User: The target is ribose 1,5-bisphosphate phosphokinase PhnN from an Alphaproteobacteria bacterium.

Target sequence: MSGALFLIVGPSGAGKDTLIAGARNYLSEGYAFPRRTITRPVQSGGEDHIAANVAAFEAQERAGAFALSWRAHGVAYGIPTNIVEYLANGTHVVINVSRTVVADAKARFAPTRVILVTASPTVLRERLQARGREAPDGIDERLNRAQPVTADAVVVNDGALEPAVEAFVTALKG

Starting binder: SELEELYRILARFMPPDPAAEMARRVLAIIERGGDDRELVRVFARYSGYFESEEAEILAWNKVQRFRDRVRAAQ

Predicted complex (target, then binder):
């Protein structure tokens, strides 16, 4: 029996990485939470990813190191091929991805589940402003907003962290 | 009617057909006493139809005011 690939999607400010970290504390058996490789430095308070410069990332990509890869806002993202082994061994995989790769991931992996993490529009804006980040309004962000994605579950992370983590863990078990 | 008013709020910020669908869903939540999480789920479902993030925020604020007014009148 293969494990399921859980694709965690949602807008900036939704707290996807925070919920993933919380779920990791609760779900140790049968779930894997692989690090992404990203062409930006690791930042405190953010995702614990594997940093790579552009040249190293492109070399890894050409060598087939990533099961999925994409670009957004001048940054490249890669999901390690070791997820194939996890899934083949019946381990579920939980990974944060752009909605733009959901169709490709569904075509390549089964079963695949999509969990949308979101918050009210006001909370999303407030969280981005508190980090000193303006919400992106460029062409890439508008294209992402226009691209539909059907979620198997929606987790609202609008207030207290613990209830949101609980709802997220429930969605990963369903 | 309340549905027509809610439709007019949403149609300022998105195309008519999704605005009409969203208005029905939002009104149903308001009428049954649903909480903000249910409203957030509907906004997330229709997020791609708003013409910008600013439009979505304005719509959210107006829908919240509409809900408060409807509930205060009951």
């Amino acid at each position: 029996m293969s494990g399921a690939l859980f694709l965690i999607v949602g807008p900036s400010g939704a707290g996807k990485d925070t919920l993933i970290a919380g779920a990791r504390n609760y779900l140790s058996e049968g779930y894997a939470f692989p690090r992404r490789t990203i062409t930006r430095p690791v930042q405190s308070g953010g995702e614990d990813h594997i940093a790579a410069n552009v040249a190293a990332f492109e070399a890894q990509e050409r060598a087939g190191a990533f099961a999925l890869s994409w670009r957004a806002h001048g940054v490249a993202y890669g999901i390690p091929t070791n997820i194939v082994e996890y899934l083949a061994n019946g381990t579920h995989v939980v990974i944060n991805v752009s909605r733009t790769v959901v169709a490709d991931a569904k075509a390549r992996f089964a079963p695949t589940r999509v969990i949308l993490v979101t918050a009210s529009p006001t909370v999303l804006r407030e969280r981005l402003q508190a980090r000193g980040r303006e919400a992106p309004d460029g062409i890439d962000e508008r294209l992402n907003r226009a691209q539909p994605v059907t979620a198997d579950a929606v987790v609202v992370n609008d207030g207290a962290l613990e209830p949101a983590v609980e709802a997220f863990v429930t969605a990963l078990k369903g | 009617s309340e549905l027509e008013e809610l439709y007019r709020i949403l149609a300022r910020f998105m195309p008519p057909d999704p605005a009409a669908e969203m208005a029905r869903r939002v009104l149903a939540i308001i009428e049954r006493g649903g909480d903000d999480r249910e409203l957030v789920r509907v906004f997330a479902r229709y997020s791609g139809y708003f013409e910008s993030e600013e439009a979505e925020i304005l719509a959210w604020n107006k829908v919240q005011r509409f809900r408060d007014r409807v509930r205060a009148a009951q």

Model: Every structure and binding outcome here is a computed prediction, not a measurement.

User: Is the binder predicted to bind more tightly with arginine 37 to leucine, arginine 41 to phenylalanine, phenylalanine 43 to tyrosine and glutamate 53 to aspartate?

Model: No, predicted binding is far weaker, with no reliable placement on the target. Originally, both binder arginines rest against target Val156, Arg41 also reaches target Val154, and Phe43 grazes target Pro121. Shortening Glu53 may strain its salt bridge to target Arg125. The starting binder remains the working design.

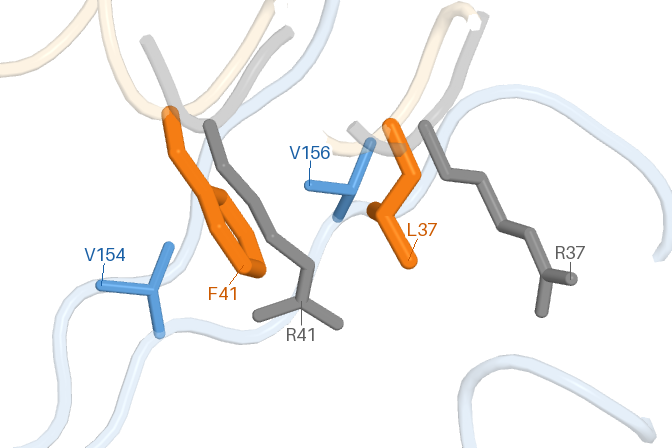
Arginine 41 to phenylalanine and arginine 37 to leucine by target Val154 and Val156, with old side chains gray, new ones orange and target residues blue. These views use one predicted model apiece and draw its polar contacts as dashes; some don't hold up in repeat predictions, and the text doesn't count them.

User: How do arginine 37 to glutamine, valine 40 to arginine, tryptophan 60 to isoleucine and asparagine 61 to tyrosine alter the interaction?

Model: The predicted interaction is greatly diminished, and the arrangement becomes uncertain. Binder Val40 nestles against target Ala119, Ser120 and Val156, where a long, charged arginine may fit poorly. Isoleucine also lacks the broad ring that binder Trp60 lays over target Ser120 and Pro121.

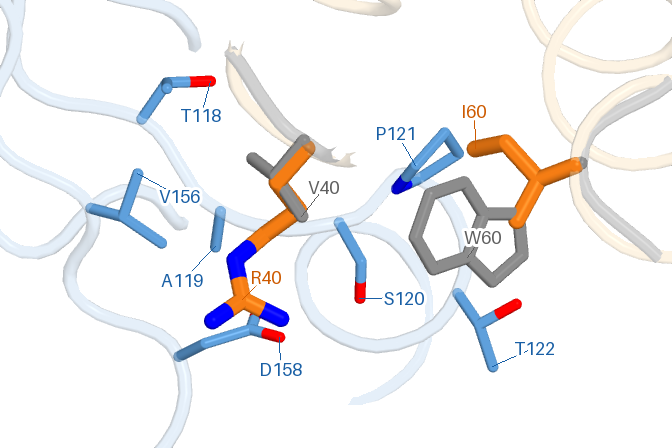
Valine 40 to arginine and tryptophan 60 to isoleucine, overlaid on the earlier pose near target Ala119, Ser120, Pro121 and Val156.

User: Are arginine 41 to phenylalanine, alanine 44 to methionine, phenylalanine 50 to glutamine and glutamate 53 to valine bad news for binding?

Model: Yes, very bad news in the prediction, which finds no dependable pose. Valine cannot keep binder Glu53's salt bridge, and methionine may crowd the spot where binder Ala44 skims target Leu116 and Thr118. The individual effects cannot be separated.

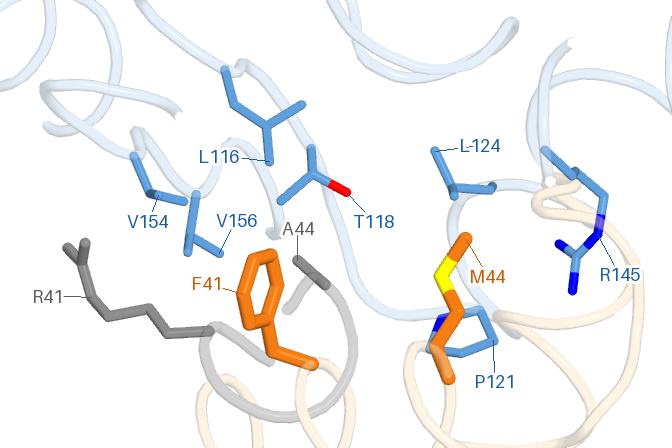
Arginine 41 to phenylalanine and alanine 44 to methionine, superimposed on the earlier pose by target Leu116, Thr118, Val154 and Val156.

User: Is binding better after valine 40 to isoleucine, arginine 41 to lysine, arginine 45 to histidine and glutamate 56 to lysine, or not?

Model: Better, as predicted, and this becomes the working design. Binder Ile40 keeps valine's contacts and also reaches target Asp158, suggesting a fuller fit. Lys41 still lies on target Val154 and Val156, while position 45 has no lasting contact either way.

Binder Lys56 stays against target Pro121 but gives up glutamate's salt bridge to target Arg145. That arginine now pairs with binder Glu53 and forms a backbone hydrogen bond with binder Glu51. No edit can be credited alone.

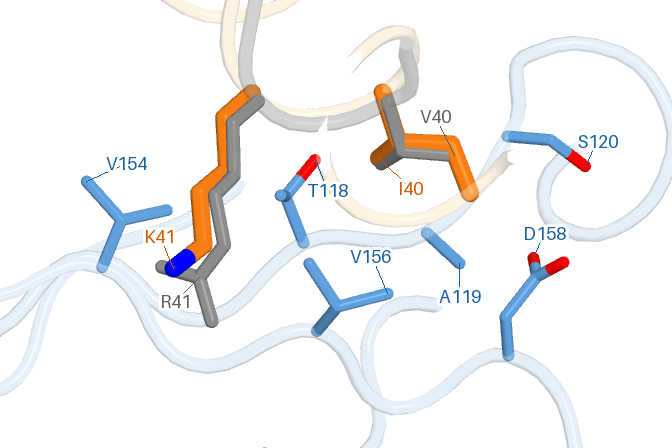
Valine 40 to isoleucine and arginine 41 to lysine near target Ala119, Ser120, Val154, Val156 and Asp158.

User: Where does a candidate with lysine 41 to histidine and alanine 44 to threonine stand?

Model: Far behind the working design in predicted binding, with no clear docking position. Binder Ala44 now sits against target Thr118, perhaps leaving little room for a branched side chain. Histidine may also miss the target valines that lysine's flexible stem covers.

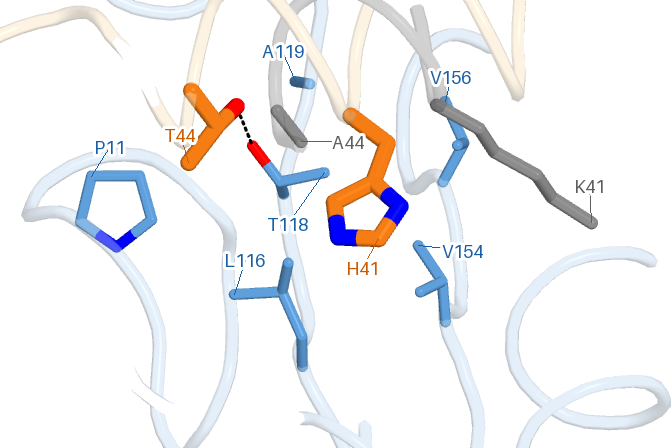
Alanine 44 to threonine and lysine 41 to histidine beside target Thr118, Val154 and Val156.

User: Do glutamate 53 to aspartate and glutamate 54 to threonine make a weaker or stronger partner?

Model: Much weaker, the prediction suggests. Binder Asp53 loses the salt bridge to target Arg145, plausibly because the shorter acid cannot reach. Binder Glu51's backbone hydrogen bond goes too, as does position 54's light touch on target Arg125.

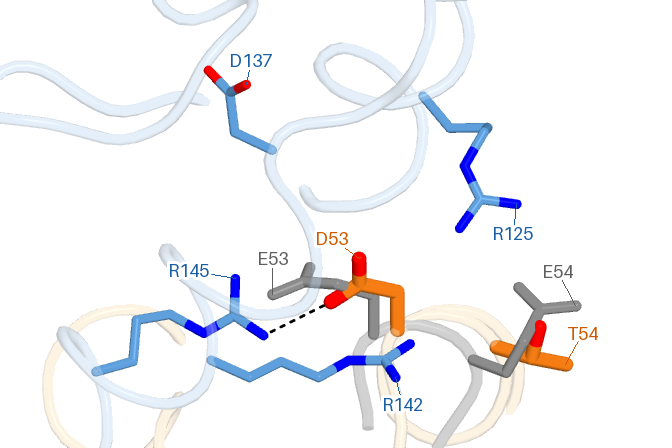
Glutamate 53 to aspartate and glutamate 54 to threonine near target Arg125 and Arg145.

User: Is binding expected to tighten with arginine 37 to methionine, glycine 48 to proline, glutamate 53 to aspartate and lysine 56 to proline?

Model: No, it is expected to be far weaker, and no trustworthy pose emerges. Both prolines fall in binder helices, where they cannot donate the usual backbone hydrogen bond. They may distort the surface facing target Pro121 and Arg145, while the acid at binder position 53 is again shortened.

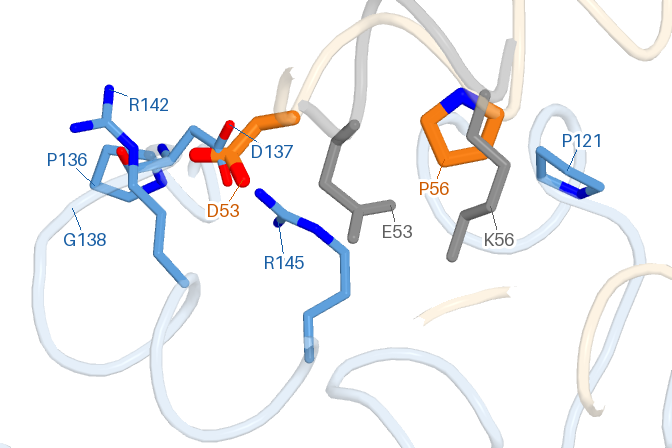
Glutamate 53 to aspartate and lysine 56 to proline, placed on the earlier pose near target Pro121 and Arg145.

User: What do phenylalanine 50 to glutamine and tryptophan 60 to tyrosine do to the interaction?

Model: They sharply diminish it in the prediction, leaving the pose unresolved. Tyrosine is aromatic but may cover target Ser120 and Pro121 less fully than tryptophan. Binder Phe50 only brushes target Arg145, though replacing it could unsettle its own loop.

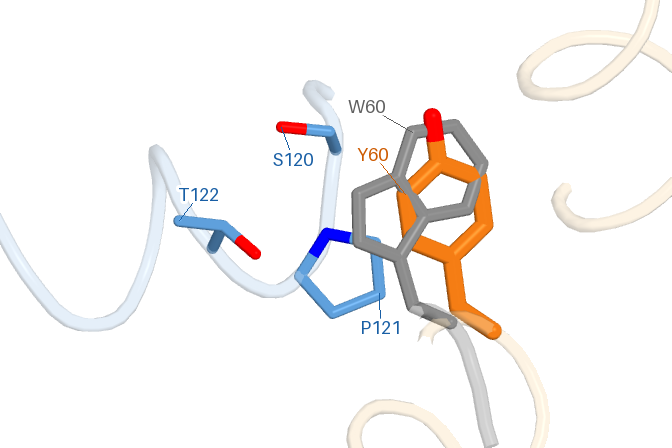
Tryptophan 60 to tyrosine beside target Ser120, Pro121 and Thr122.

User: Are isoleucine 40 to threonine and lysine 56 to glutamate bad news?

Model: Yes, predicted binding is weaker. The smaller, more polar binder Thr40 retains target Ala119, Ser120 and Val156 but loses Asp158. Binder Glu56 touches target Pro121 without recovering its original salt bridge. Binder Glu53 switches back to target Arg125, and Glu51 loses its hydrogen bond, so target Arg145 is less engaged.

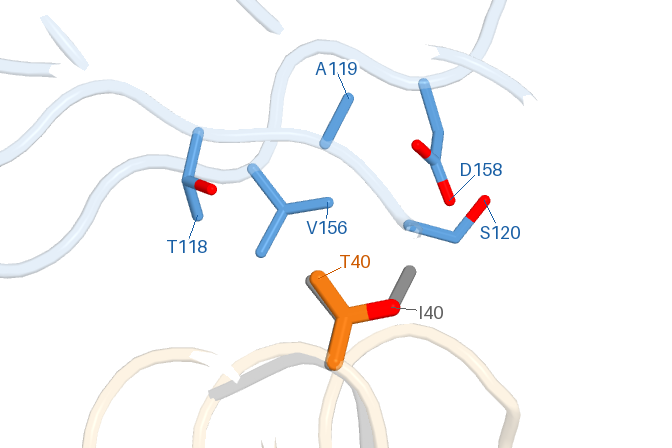
Isoleucine 40 to threonine among target Ala119, Ser120, Val156 and Asp158.

User: Is binding better after isoleucine 40 to alanine and serine 52 to lysine?

Model: No, it is computed to be far worse, without a settled pose. Alanine probably leaves a gap where binder Ile40 fills the space by target Ala119 and Val156. Binder Ser52 lies at the edge of target Asp137 and Arg145, and lysine could be repelled by the latter.

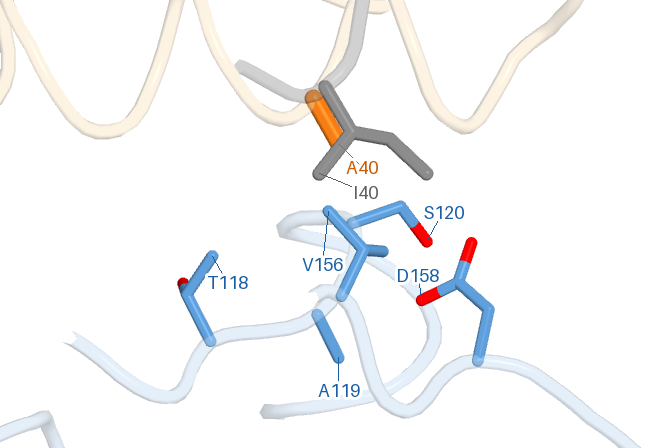
Isoleucine 40 to alanine by target Ala119, Ser120, Val156 and Asp158.

User: Where do serine 52 to glutamate and tryptophan 60 to aspartate leave the binder?

Model: Far behind the working design by prediction, with its placement in doubt. A small, charged aspartate seems a poor substitute for tryptophan against target Pro121's nonpolar ring. Binder Glu52 could attract target Arg145 or repel target Asp137, so its role is unclear.

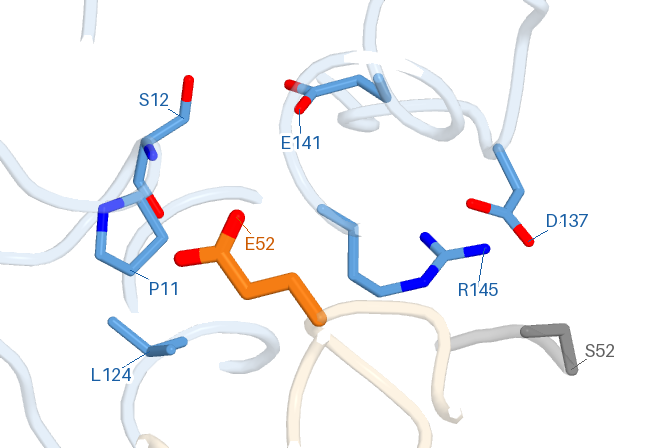
Serine 52 to glutamate, overlaid on the earlier pose near target Asp137 and Arg145.

User: Is the partner weaker or stronger with arginine 37 to aspartate and glutamate 54 to alanine?

Model: Much weaker, it appears from the prediction, which gives no firm pose. Binder Arg37's contact with target Val156 may be hard for a charged, short aspartate to replace. Alanine removes an acid near target Arg125, although binder Glu54 hardly touches it.

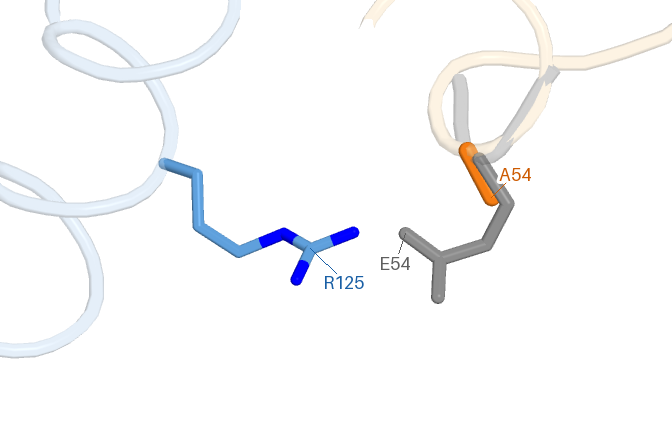
Glutamate 54 to alanine, superimposed on the earlier pose beside target Arg125.

User: Do glutamate 54 to alanine and lysine 56 to phenylalanine tighten predicted binding?

Model: No, predicted binding is far weaker, and the complex is poorly defined. A rigid ring may not fit against target Pro121 as lysine's flexible chain does. Losing binder Glu54 recurs here, so it may matter more than its faint contact suggests.

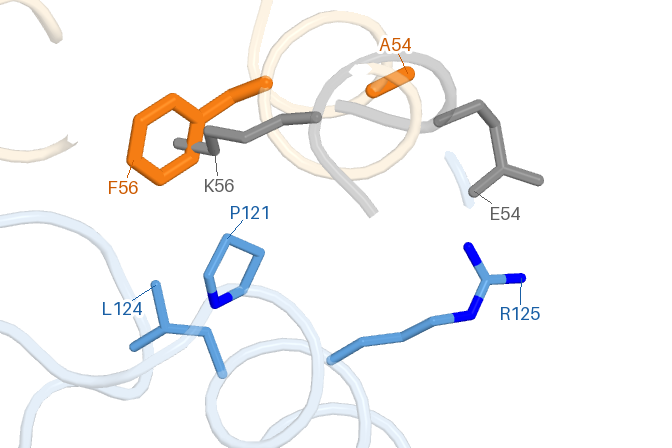
Lysine 56 to phenylalanine and glutamate 54 to alanine near target Pro121 and Arg125.

User: How do aspartate 36 to asparagine and arginine 37 to asparagine change the interaction?

Model: The predicted interaction is enhanced, and both edits enter the working design. Binder Asn37 still meets target Val156, so that contact does not require a long side chain. Position 36 stays off the interface, and binder Glu51's backbone hydrogen bond disappears. The contacts do not explain the gain.

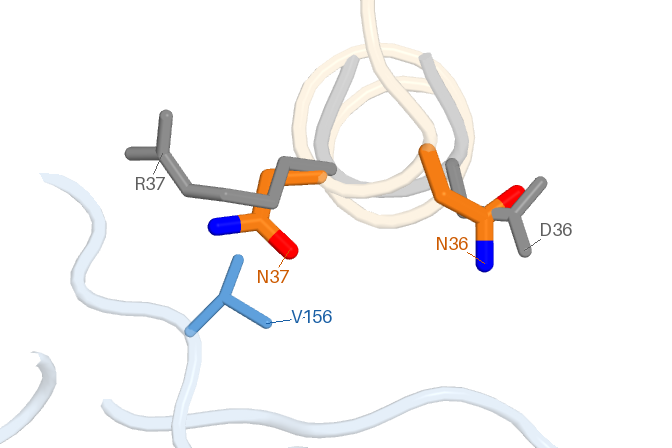
Arginine 37 to asparagine and aspartate 36 to asparagine near target Val156.

User: Are glutamate 31 to arginine and lysine 41 to phenylalanine bad news?

Model: Yes, predicted binding falls steeply. Binder Phe41 keeps target Val154 but loses Val156, and binder Ala44 comes away from target Thr118. The ring may prop the helix off these target strands. Binder position 31 has no persistent contact before or after, though an indirect effect is possible.

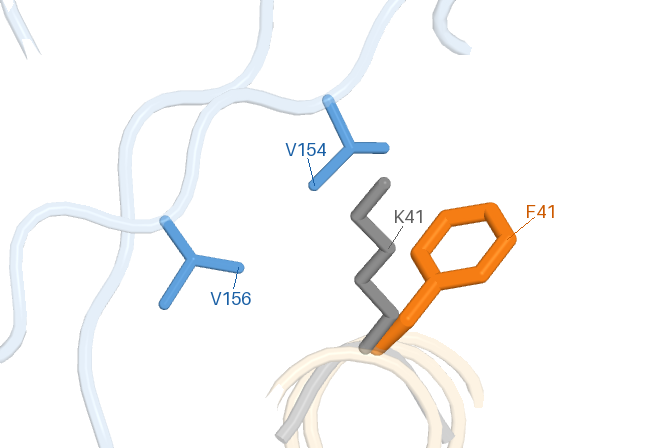
Lysine 41 to phenylalanine beside target Val154 and Val156.

User: Is binding better after asparagine 37 to leucine, isoleucine 40 to tryptophan, serine 47 to threonine and glutamate 54 to aspartate?

Model: No, it is predicted to be much worse, with no convincing pose. Tryptophan may overfill binder Ile40's place between target Ala119 and Val156. The other edits alter the contact with target Val156 and glancing ones with target Asn144 and Arg125, so the cause remains uncertain.

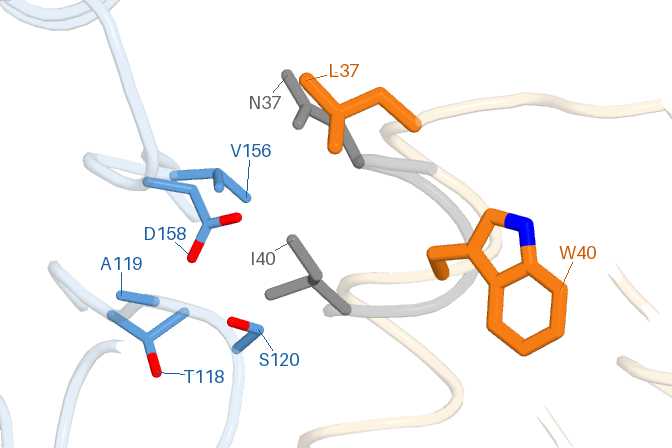
Isoleucine 40 to tryptophan and asparagine 37 to leucine, placed on the earlier pose near target Ala119, Val156 and Asp158.

User: Where does the candidate with isoleucine 40 to valine, serine 47 to arginine, isoleucine 57 to tryptophan and asparagine 61 to valine stand?

Model: Far behind the working design, as modelled, and not reliably docked. The starting binder accommodates Val40, which points toward the other edits. Tryptophan may be too bulky where binder Ile57 fits against target Pro121 and Arg125, and arginine could crowd target Asn144.

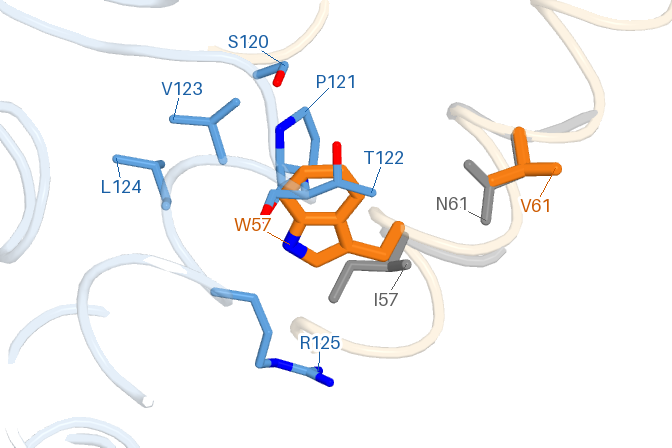
Isoleucine 57 to tryptophan and asparagine 61 to valine, overlaid on the earlier pose near target Pro121, Thr122 and Arg125.

User: Do methionine 22 to alanine and tyrosine 49 to phenylalanine make a weaker or stronger partner?

Model: Much stronger, the prediction indicates, and both are kept. Binder Tyr49 has no stable contact, whereas Phe49 lies against target Ala146, Gln147 and Pro148. Binder His45 now meets target Pro148 and hydrogen bonds to the backbone of target Val149, including through its own backbone.

Dropping the polar hydroxyl plausibly lets the ring settle against this loop. Binder position 22 stays away from the target, but its edit could contribute by changing the binder's internal packing.

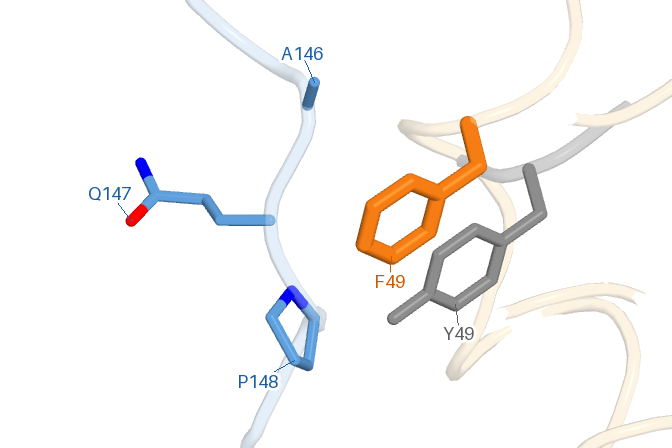
Tyrosine 49 to phenylalanine beside target Ala146, Gln147 and Pro148.

User: Which design is best overall, and what does this target want?

Model: That last candidate is best, with a confidently modelled interface and far better predicted binding than the start.

Final binder: SELEELYRILARFMPPDPAAEAARRVLAIIERGGDNNELIKVFAHYSGFFESEEAKILAWNKVQRFRDRVRAAQ

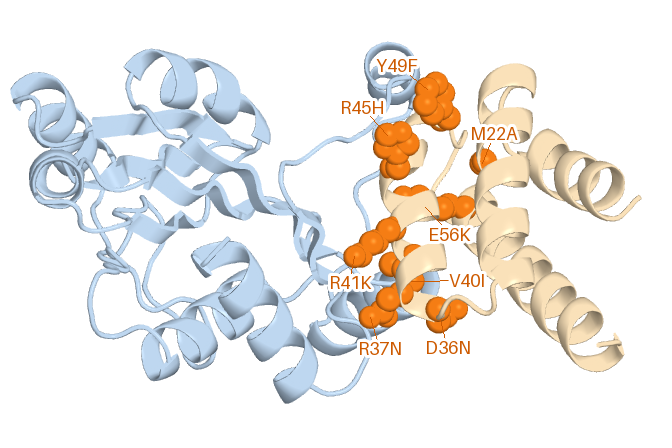
The final complex, with the target pale blue, the binder pale orange and side chains that differ from the start as orange spheres.

The predictions favor close packing by two binder helices. On the first, they favor a medium-sized hydrophobic Ile40 against target Ala119, Ser120, Val156 and Asp158, compact Asn37 by target Val156, flexible Lys41 across target Val154 and Val156, and small Ala44 against target Thr118. Binder His45 and Phe49 add hydrogen bonding and aromatic packing along the target loop from Ala146 to Val149.

On the second helix, they favor Lys56's flexible chain, Ile57's branched hydrocarbon and Trp60's broad ring around target Pro121. Binder Glu53 and Glu54 also seem worth keeping, although neither makes a steady contact in the final model.

The predictions disfavor candidates with rings at binder position 41, much smaller, larger or more polar residues at 40, extra bulk at 44 or 57, shortened acids at 53 or 54, helix prolines, or replacements for Trp60. Because edits always come in groups, these preferences for individual positions remain inferences.